A surface that mixes greasy side chains with charged ones poses an awkward problem: a binder has to cover the former without stranding the latter away from water. The site here was such a patch, formed by helices and loops of a 4Fe-4S ferredoxin-type domain-containing protein from Pseudomonadota.

Target sequence: MGIRLELGMTQNERDRKICEDYWAYDNKSGFIGHIKSLCKQYKLSSYILFETIAGCYACLDDVLCEYCGTACPVEVPADILHMRSKISWSCTVCENALWREHNINK

Starting minibinder, 85 residues: SELQRAFNIAREAFSDYLRSGTRDDEIIALYFARLLAARAVRLAHRVSRRLVREVARFLLRVERHFRGKPGVTFTVPPEIAPYAN

Predicted complex (target, then binder):
Amino acid sequence: MGIRLELGMTQNERDRKICEDYWAYDNKSGFIGHIKSLCKQYKLSSYILFETIAGCYACLDDVLCEYCGTACPVEVPADILHMRSKISWSCTVCENALWREHNINK
Amino acid sequence: SELQRAFNIAREAFSDYLRSGTRDDEIIALYFARLLAARAVRLAHRVSRRLVREVARFLLRVERHFRGKPGVTFTVPPEIAPYAN
Repeated sequence: MGIRLELGMTQNERDRKICEDYWAYDNKSGFIGHIKSLCKQYKLSSYILFETIAGCYACLDDVLCEYCGTACPVEVPADILHMRSKISWSCTVCENALWREHNINK
Repeated sequence: SELQRAFNIAREAFSDYLRSGTRDDEIIALYFARLLAARAVRLAHRVSRRLVREVARFLLRVERHFRGKPGVTFTVPPEIAPYAN
């Protein structure tokens, strides 16, 4: 029941720890404050922090597209609880295909 | 909703930046304004028109603030700007 993190080719163990702490946001405090505390803890500019986070792919292994089975990508930690609360989820590729088919058949 | 959540984050970040004026807060504010803009493009047809209008008005305020600043580019997607009316 966790978030799956896939590091980029140039990322190291420190980068993994930064990403793990970013994604460990508990939704109980201000998210912007969380970002600033990470910058302070790791002595990073916000620019380097976001580059580090962008180099790591994050998805929910327990939230799968109901049509194709791909794991749900997440962009911010606040997405985690929201996406897990859904009865079902469909990915952008499948949604676009279904939406186009529906509108064509009108 | 995904759009409301991104909107709340982007507003907090921009407010913090307006108070501090620091480069770090500027970068954070721009990051989440861009995330909000991308979600707006994806979701505009699936959420209330009122929410999209508020998001568009906010994004145009951000664009106006950064207009002409060297080294910074932020432009509201053309798909979203008309909703501000």

Every structure and binding effect below came from a model's predictions, and none was measured. Each mutant carried one or more swaps in the binder and was compared with the incumbent, the best design up to that point.

Swapping Ile28 to Leu had a strongly negative predicted effect. In the binder's second helix, isoleucine had nestled among the target's Ile32, Ile35, Lys36, Ser46 and Phe50; with leucine, the binder could not be placed reliably. The two residues are isomers, which suggested that shape mattered beyond greasiness.

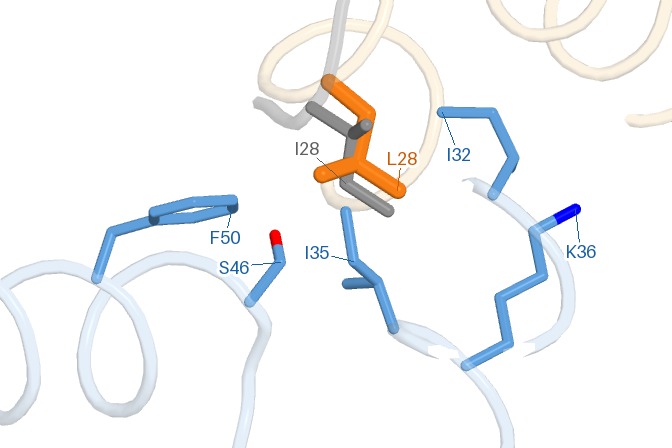
Ile28 to Leu, with the old side chain gray, the new one orange, and target Ile32, Ile35, Lys36, Ser46 and Phe50 blue. These views use one predicted model apiece and draw its polar contacts as dashes; a bond that most other predictions lack is treated as absent in the text.

Ser1 to Gly with Tyr31 to His ranked better and became the incumbent. Both terminal residues only grazed target His82, while histidine, in the second helix, kept tyrosine's contact with target Phe50. Binder Ile9 also reached target Val76. A smaller ring may have let the helices settle closer, but neither swap was tested alone.

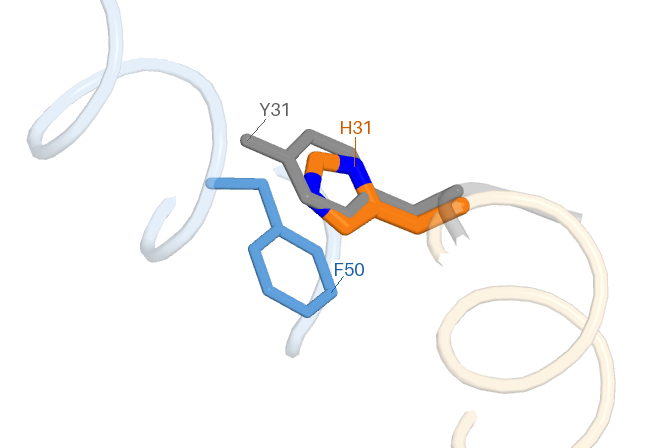
Tyr31 to His beside target Phe50.

With Ile28 to Met, predicted affinity decreased sharply. Methionine kept most of isoleucine's neighbors but lost target Ser46. A flexible, unbranched chain probably filled this hollow less snugly.

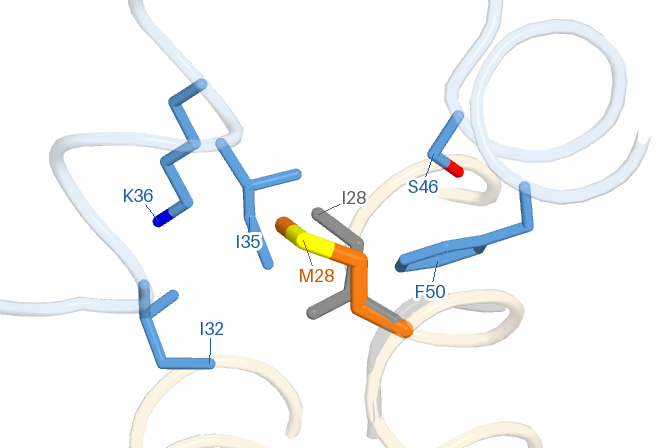
Ile28 to Met among target Ile32, Ile35, Lys36, Ser46 and Phe50.

Arg5 to Leu plus Phe32 to Glu was expected to hurt. Leucine, in the first helix, held on to target His82 but let go of Ala78. Phenylalanine had rested against target Phe31, Ile32 and Phe50, a patch that glutamate only skimmed. Putting a charge there was a plausible cost, though the two effects could not be separated.

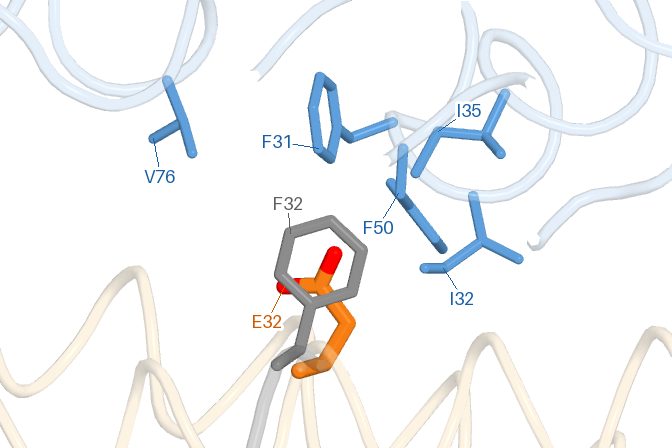
Phe32 to Glu near target Phe31, Ile32, Ile35, Phe50 and Val76.

Gly1 to Ser with Ile28 to Met ranked worse. Position 1 still only brushed target His82, and methionine again missed target Ser46. Binder Ile9 also lost target Val76, and binder Glu2 came close to target Asp79, possibly adding repulsion.

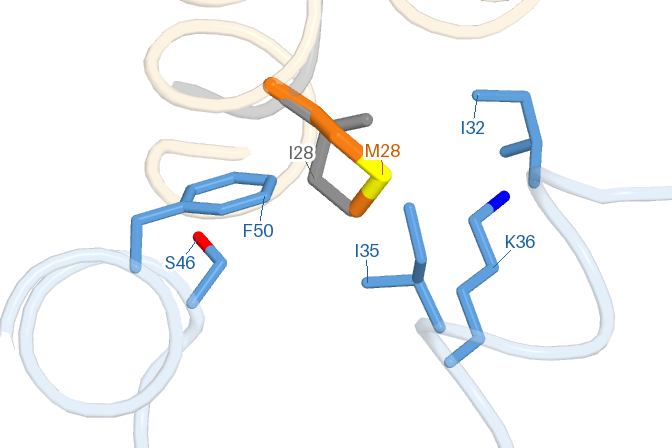
Ile28 to Met, surrounded by target Ile32, Ile35, Lys36, Ser46 and Phe50.

Together, Glu2 to Leu, Ile27 to Gln and His31 to Arg were predicted to destabilize the complex. Leucine lay against target Asp79, His82 and Met83, where glutamate had made little contact. In the second helix, however, glutamine gave up most of isoleucine's hold on target Ser46 and Tyr47. Arginine kept target Phe50, but binder Ile28 lost both that residue and target Ile35. The losses apparently outweighed the gain.

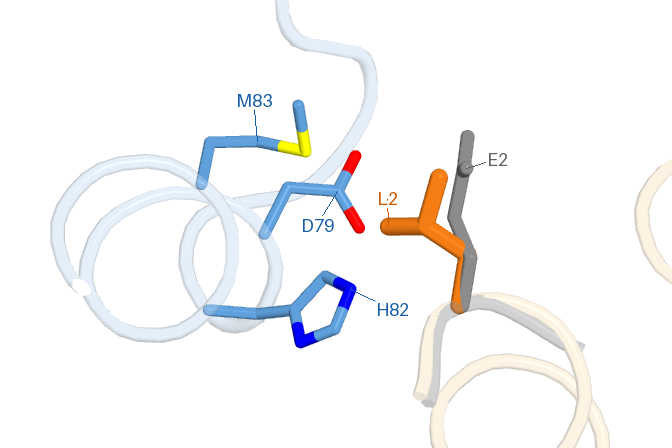
Glu2 to Leu beside target Asp79, His82 and Met83.

A mutant combining Ile27 to Leu, Ile28 to Phe and Arg42 to Ser ranked far worse and gave no trustworthy arrangement of the complex. Arg42 had only skirted target Glu75 and Thr92, whereas both isoleucines had been seated around target Ser46. Crowding by the new ring was one possible cause.

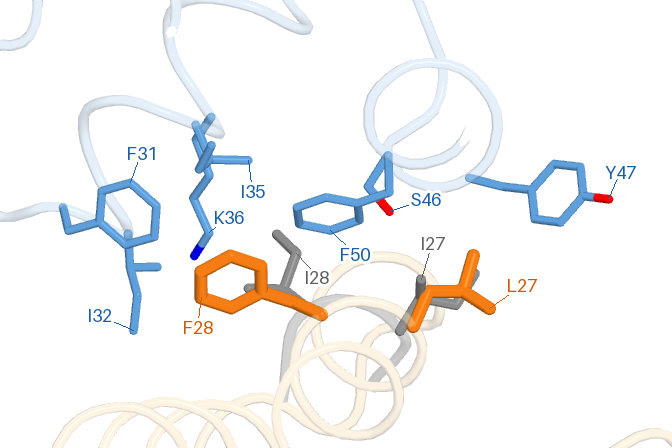
Ile28 to Phe and Ile27 to Leu, with target Phe31, Ile32, Ile35, Lys36, Ser46, Tyr47 and Phe50.

For Arg5 to Ser, Ile28 to Tyr and Arg39 to His, the predicted effect was severely negative. The binder's position became uncertain, so no new contacts could be read. The swaps replaced Arg5 beside target Ala78 and His82, enlarged the closely surrounded residue 28, and removed the arginine bridging target Glu75 and Asp79. Any of these could have contributed.

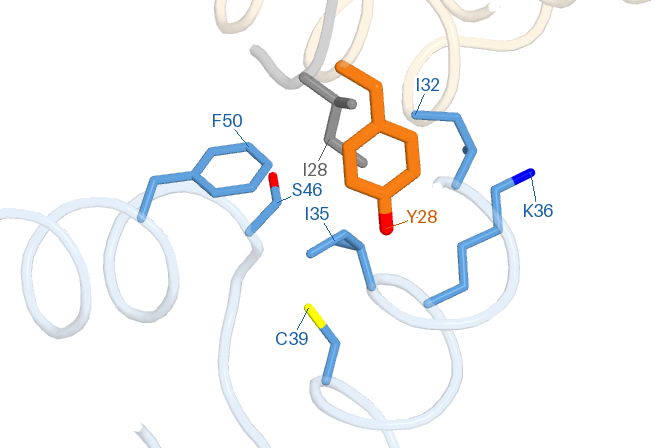
Ile28 to Tyr among target Ile32, Ile35, Lys36, Cys39, Ser46 and Phe50.

Leu35 to Asn was expected to hurt badly. This second-helix position traded packing against target Glu75 for a hydrogen bond to it, and binder Ile9 lost target Val76. Polar groups already bond well with water, so the new bond probably did not repay the lost nonpolar contact.

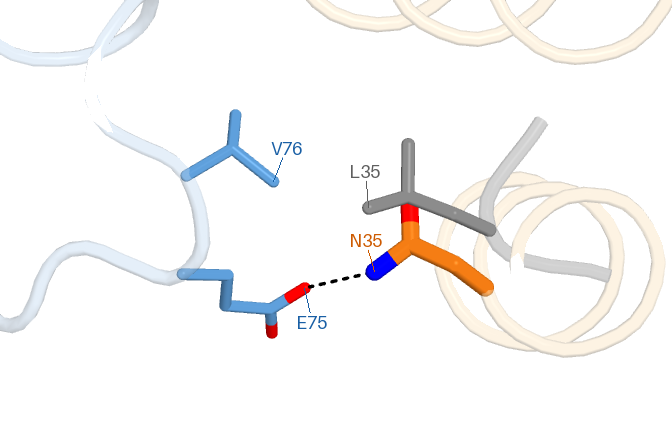
Leu35 to Asn next to target Glu75 and Val76.

Glu2 to Ala, Asp24 to Leu and Asp25 to Gly decreased predicted affinity steeply, leaving no dependable model of the complex. Glu2 had been marginal, but at the start of the second helix Asp24 had hydrogen-bonded to the backbone and side chain of target Ser46, and Asp25 had formed a salt bridge with target Lys36. The pair likely anchored that end of the helix.

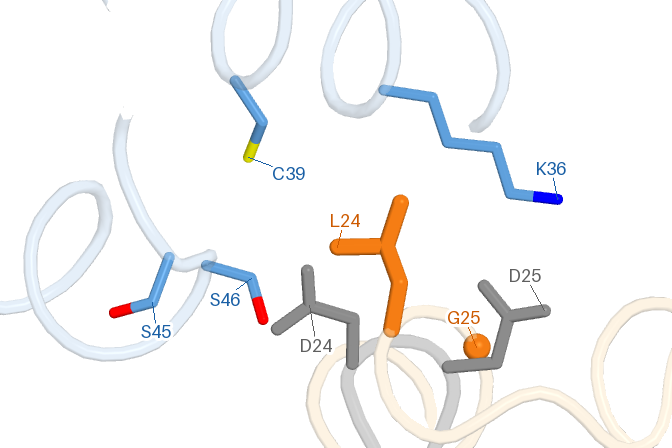
Asp24 to Leu and Asp25 to Gly near target Lys36, Cys39, Ser45 and Ser46.

Phe7 to Leu with Ala37 to Gly left the ranking essentially unchanged, and the incumbent stayed. Neither helical position consistently touched the target, before or after.

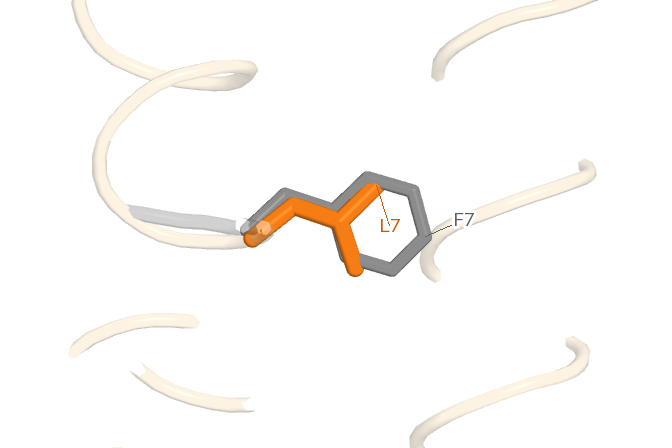
Phe7 to Leu, with no target residue close enough to draw.

Arg5 to Ile increased predicted affinity and was carried forward. Isoleucine met the same target residues, Ala78 and His82, and binder Ile27 gained target Phe50. A compact hydrophobic group may have suited this spot better than a long, charged one. Leucine had missed Ala78 earlier, though in the company of another swap.

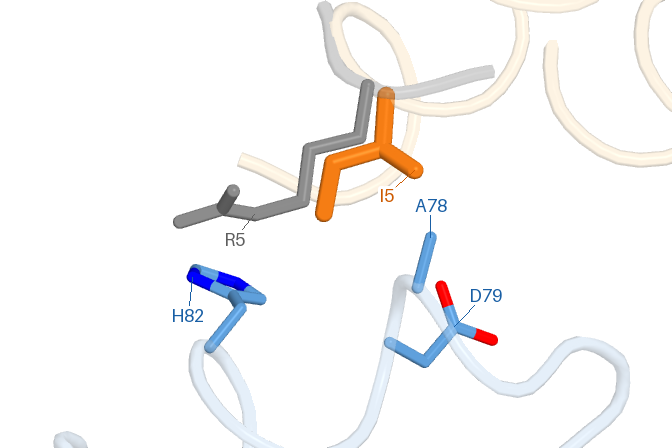
Arg5 to Ile beside target Ala78, Asp79 and His82.

Arg39 to Leu was predicted to destabilize the complex greatly. Salt bridges from the second helix to target Glu75 and Asp79 gave way to a glancing touch on Glu75. Farther off, binder Asp16 lost its bridge to target Lys36, and binder Asp24 loosened its grip on target Ser46. The positive charge seemed to help position the whole binder.

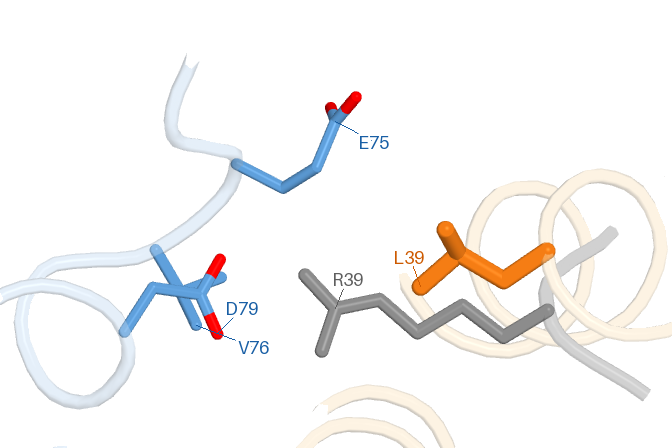
Arg39 to Leu facing target Glu75, Val76 and Asp79.

Glu2 to Arg, Thr22 to Ser and Ile27 to Val ranked about level with the incumbent and were not kept. Arginine added target Asp79 to the existing Met83 contact, loop residue 22 made no lasting contact, and valine retained target Ser46, Tyr47 and Phe50. Binder Ile28 lost target Ile32, so small gains and losses may have cancelled.

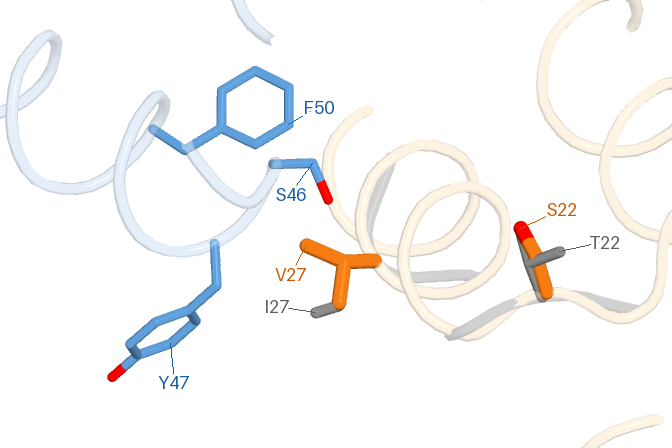
Ile27 to Val and Thr22 to Ser, with target Ser46, Tyr47 and Phe50.

Pairing Ile28 to Tyr with Leu35 to Arg had a large negative predicted effect. Isoleucine's fit beside target Ile35 and Phe50, and leucine's against target Glu75, gave way to an unresolved interface. Arginine might in principle have paired with Glu75, but the added bulk at one or both positions probably prevented docking.

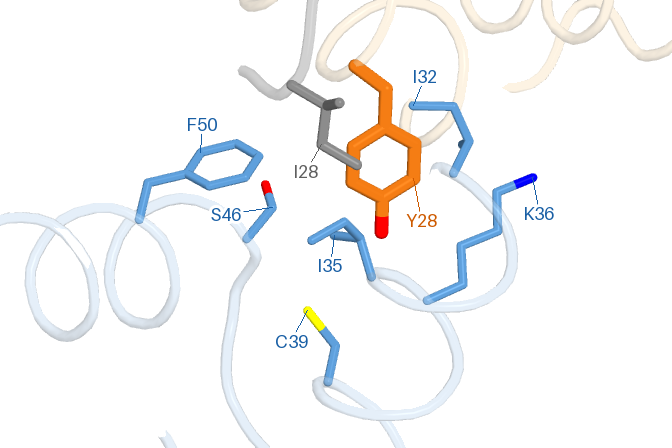
Ile28 to Tyr, with target Ile32, Ile35, Lys36, Cys39, Ser46 and Phe50 around it.

Asp16 to Pro, Ile27 to Val and Pro82 to Ala were expected to help, and this mutant became the incumbent. Proline gave up the salt bridge to target Lys36, valine kept target Ser46 and Tyr47 but lost Phe50, and binder residue 82 remained off the interface. Meanwhile, binder Glu12 settled against target Gly30 and hydrogen-bonded to the backbone of target Phe31 and Ile32. Proline may have reshaped the first helix to allow this, but no single swap could be credited.

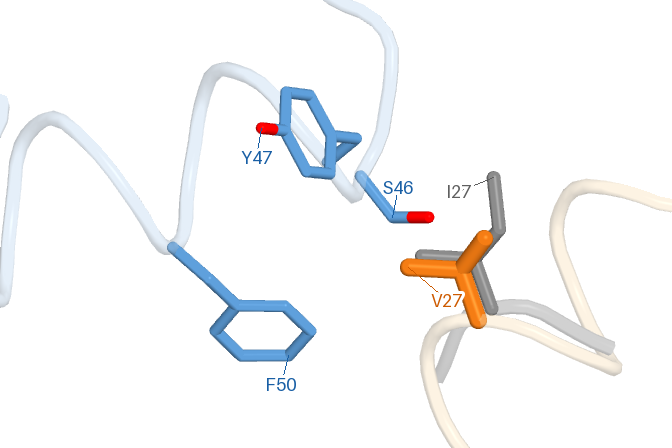
Ile27 to Val beside target Ser46, Tyr47 and Phe50.

That mutant was the best of the series, ranking far better than the start, with a confidently predicted interface. It carried Ser1 to Gly, Arg5 to Ile, Asp16 to Pro, Ile27 to Val, Tyr31 to His and Pro82 to Ala.

Final sequence: GELQIAFNIAREAFSPYLRSGTRDDEVIALHFARLLAARAVRLAHRVSRRLVREVARFLLRVERHFRGKPGVTFTVPPEIAAYAN

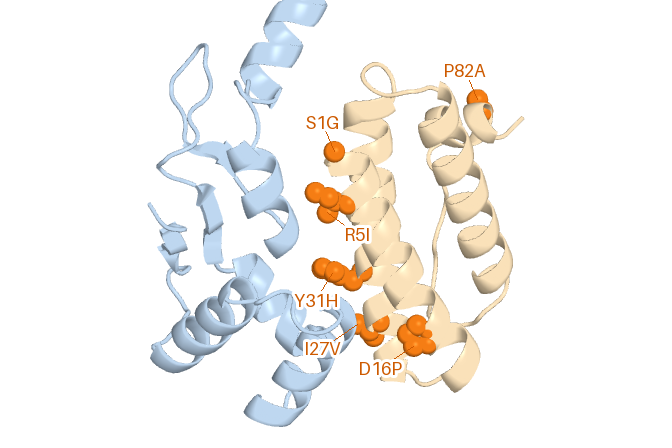
The final complex, with the target pale blue, the binder pale orange, and side chains that differ from the start as orange spheres.

The predictions favored a binder whose second helix set Ile28 and Phe32 into the target's hydrophobic patch around Ile32 and Phe50, laid Leu35 against target Glu75, and offered Arg39 to target Glu75 and Asp79. In the first helix, they preferred isoleucine to arginine at position 5, facing target Ala78 and His82. Evidence from combined swaps also supported Asp24 and Asp25 opposite target Ser46 and Lys36, a small branched hydrophobe at 27, histidine at 31, and Glu12 within reach of the target's backbone.

Every replacement tried for binder Ile28 belonged to a mutant that ranked worse, whether leucine, methionine or an aromatic residue. The predictions also argued against asparagine at 35, losing the positive charge at 39 and, less certainly, an acid at 32. Overall, they favored closely fitted nonpolar side chains at the center, flanked by well-matched charges and hydrogen bonds.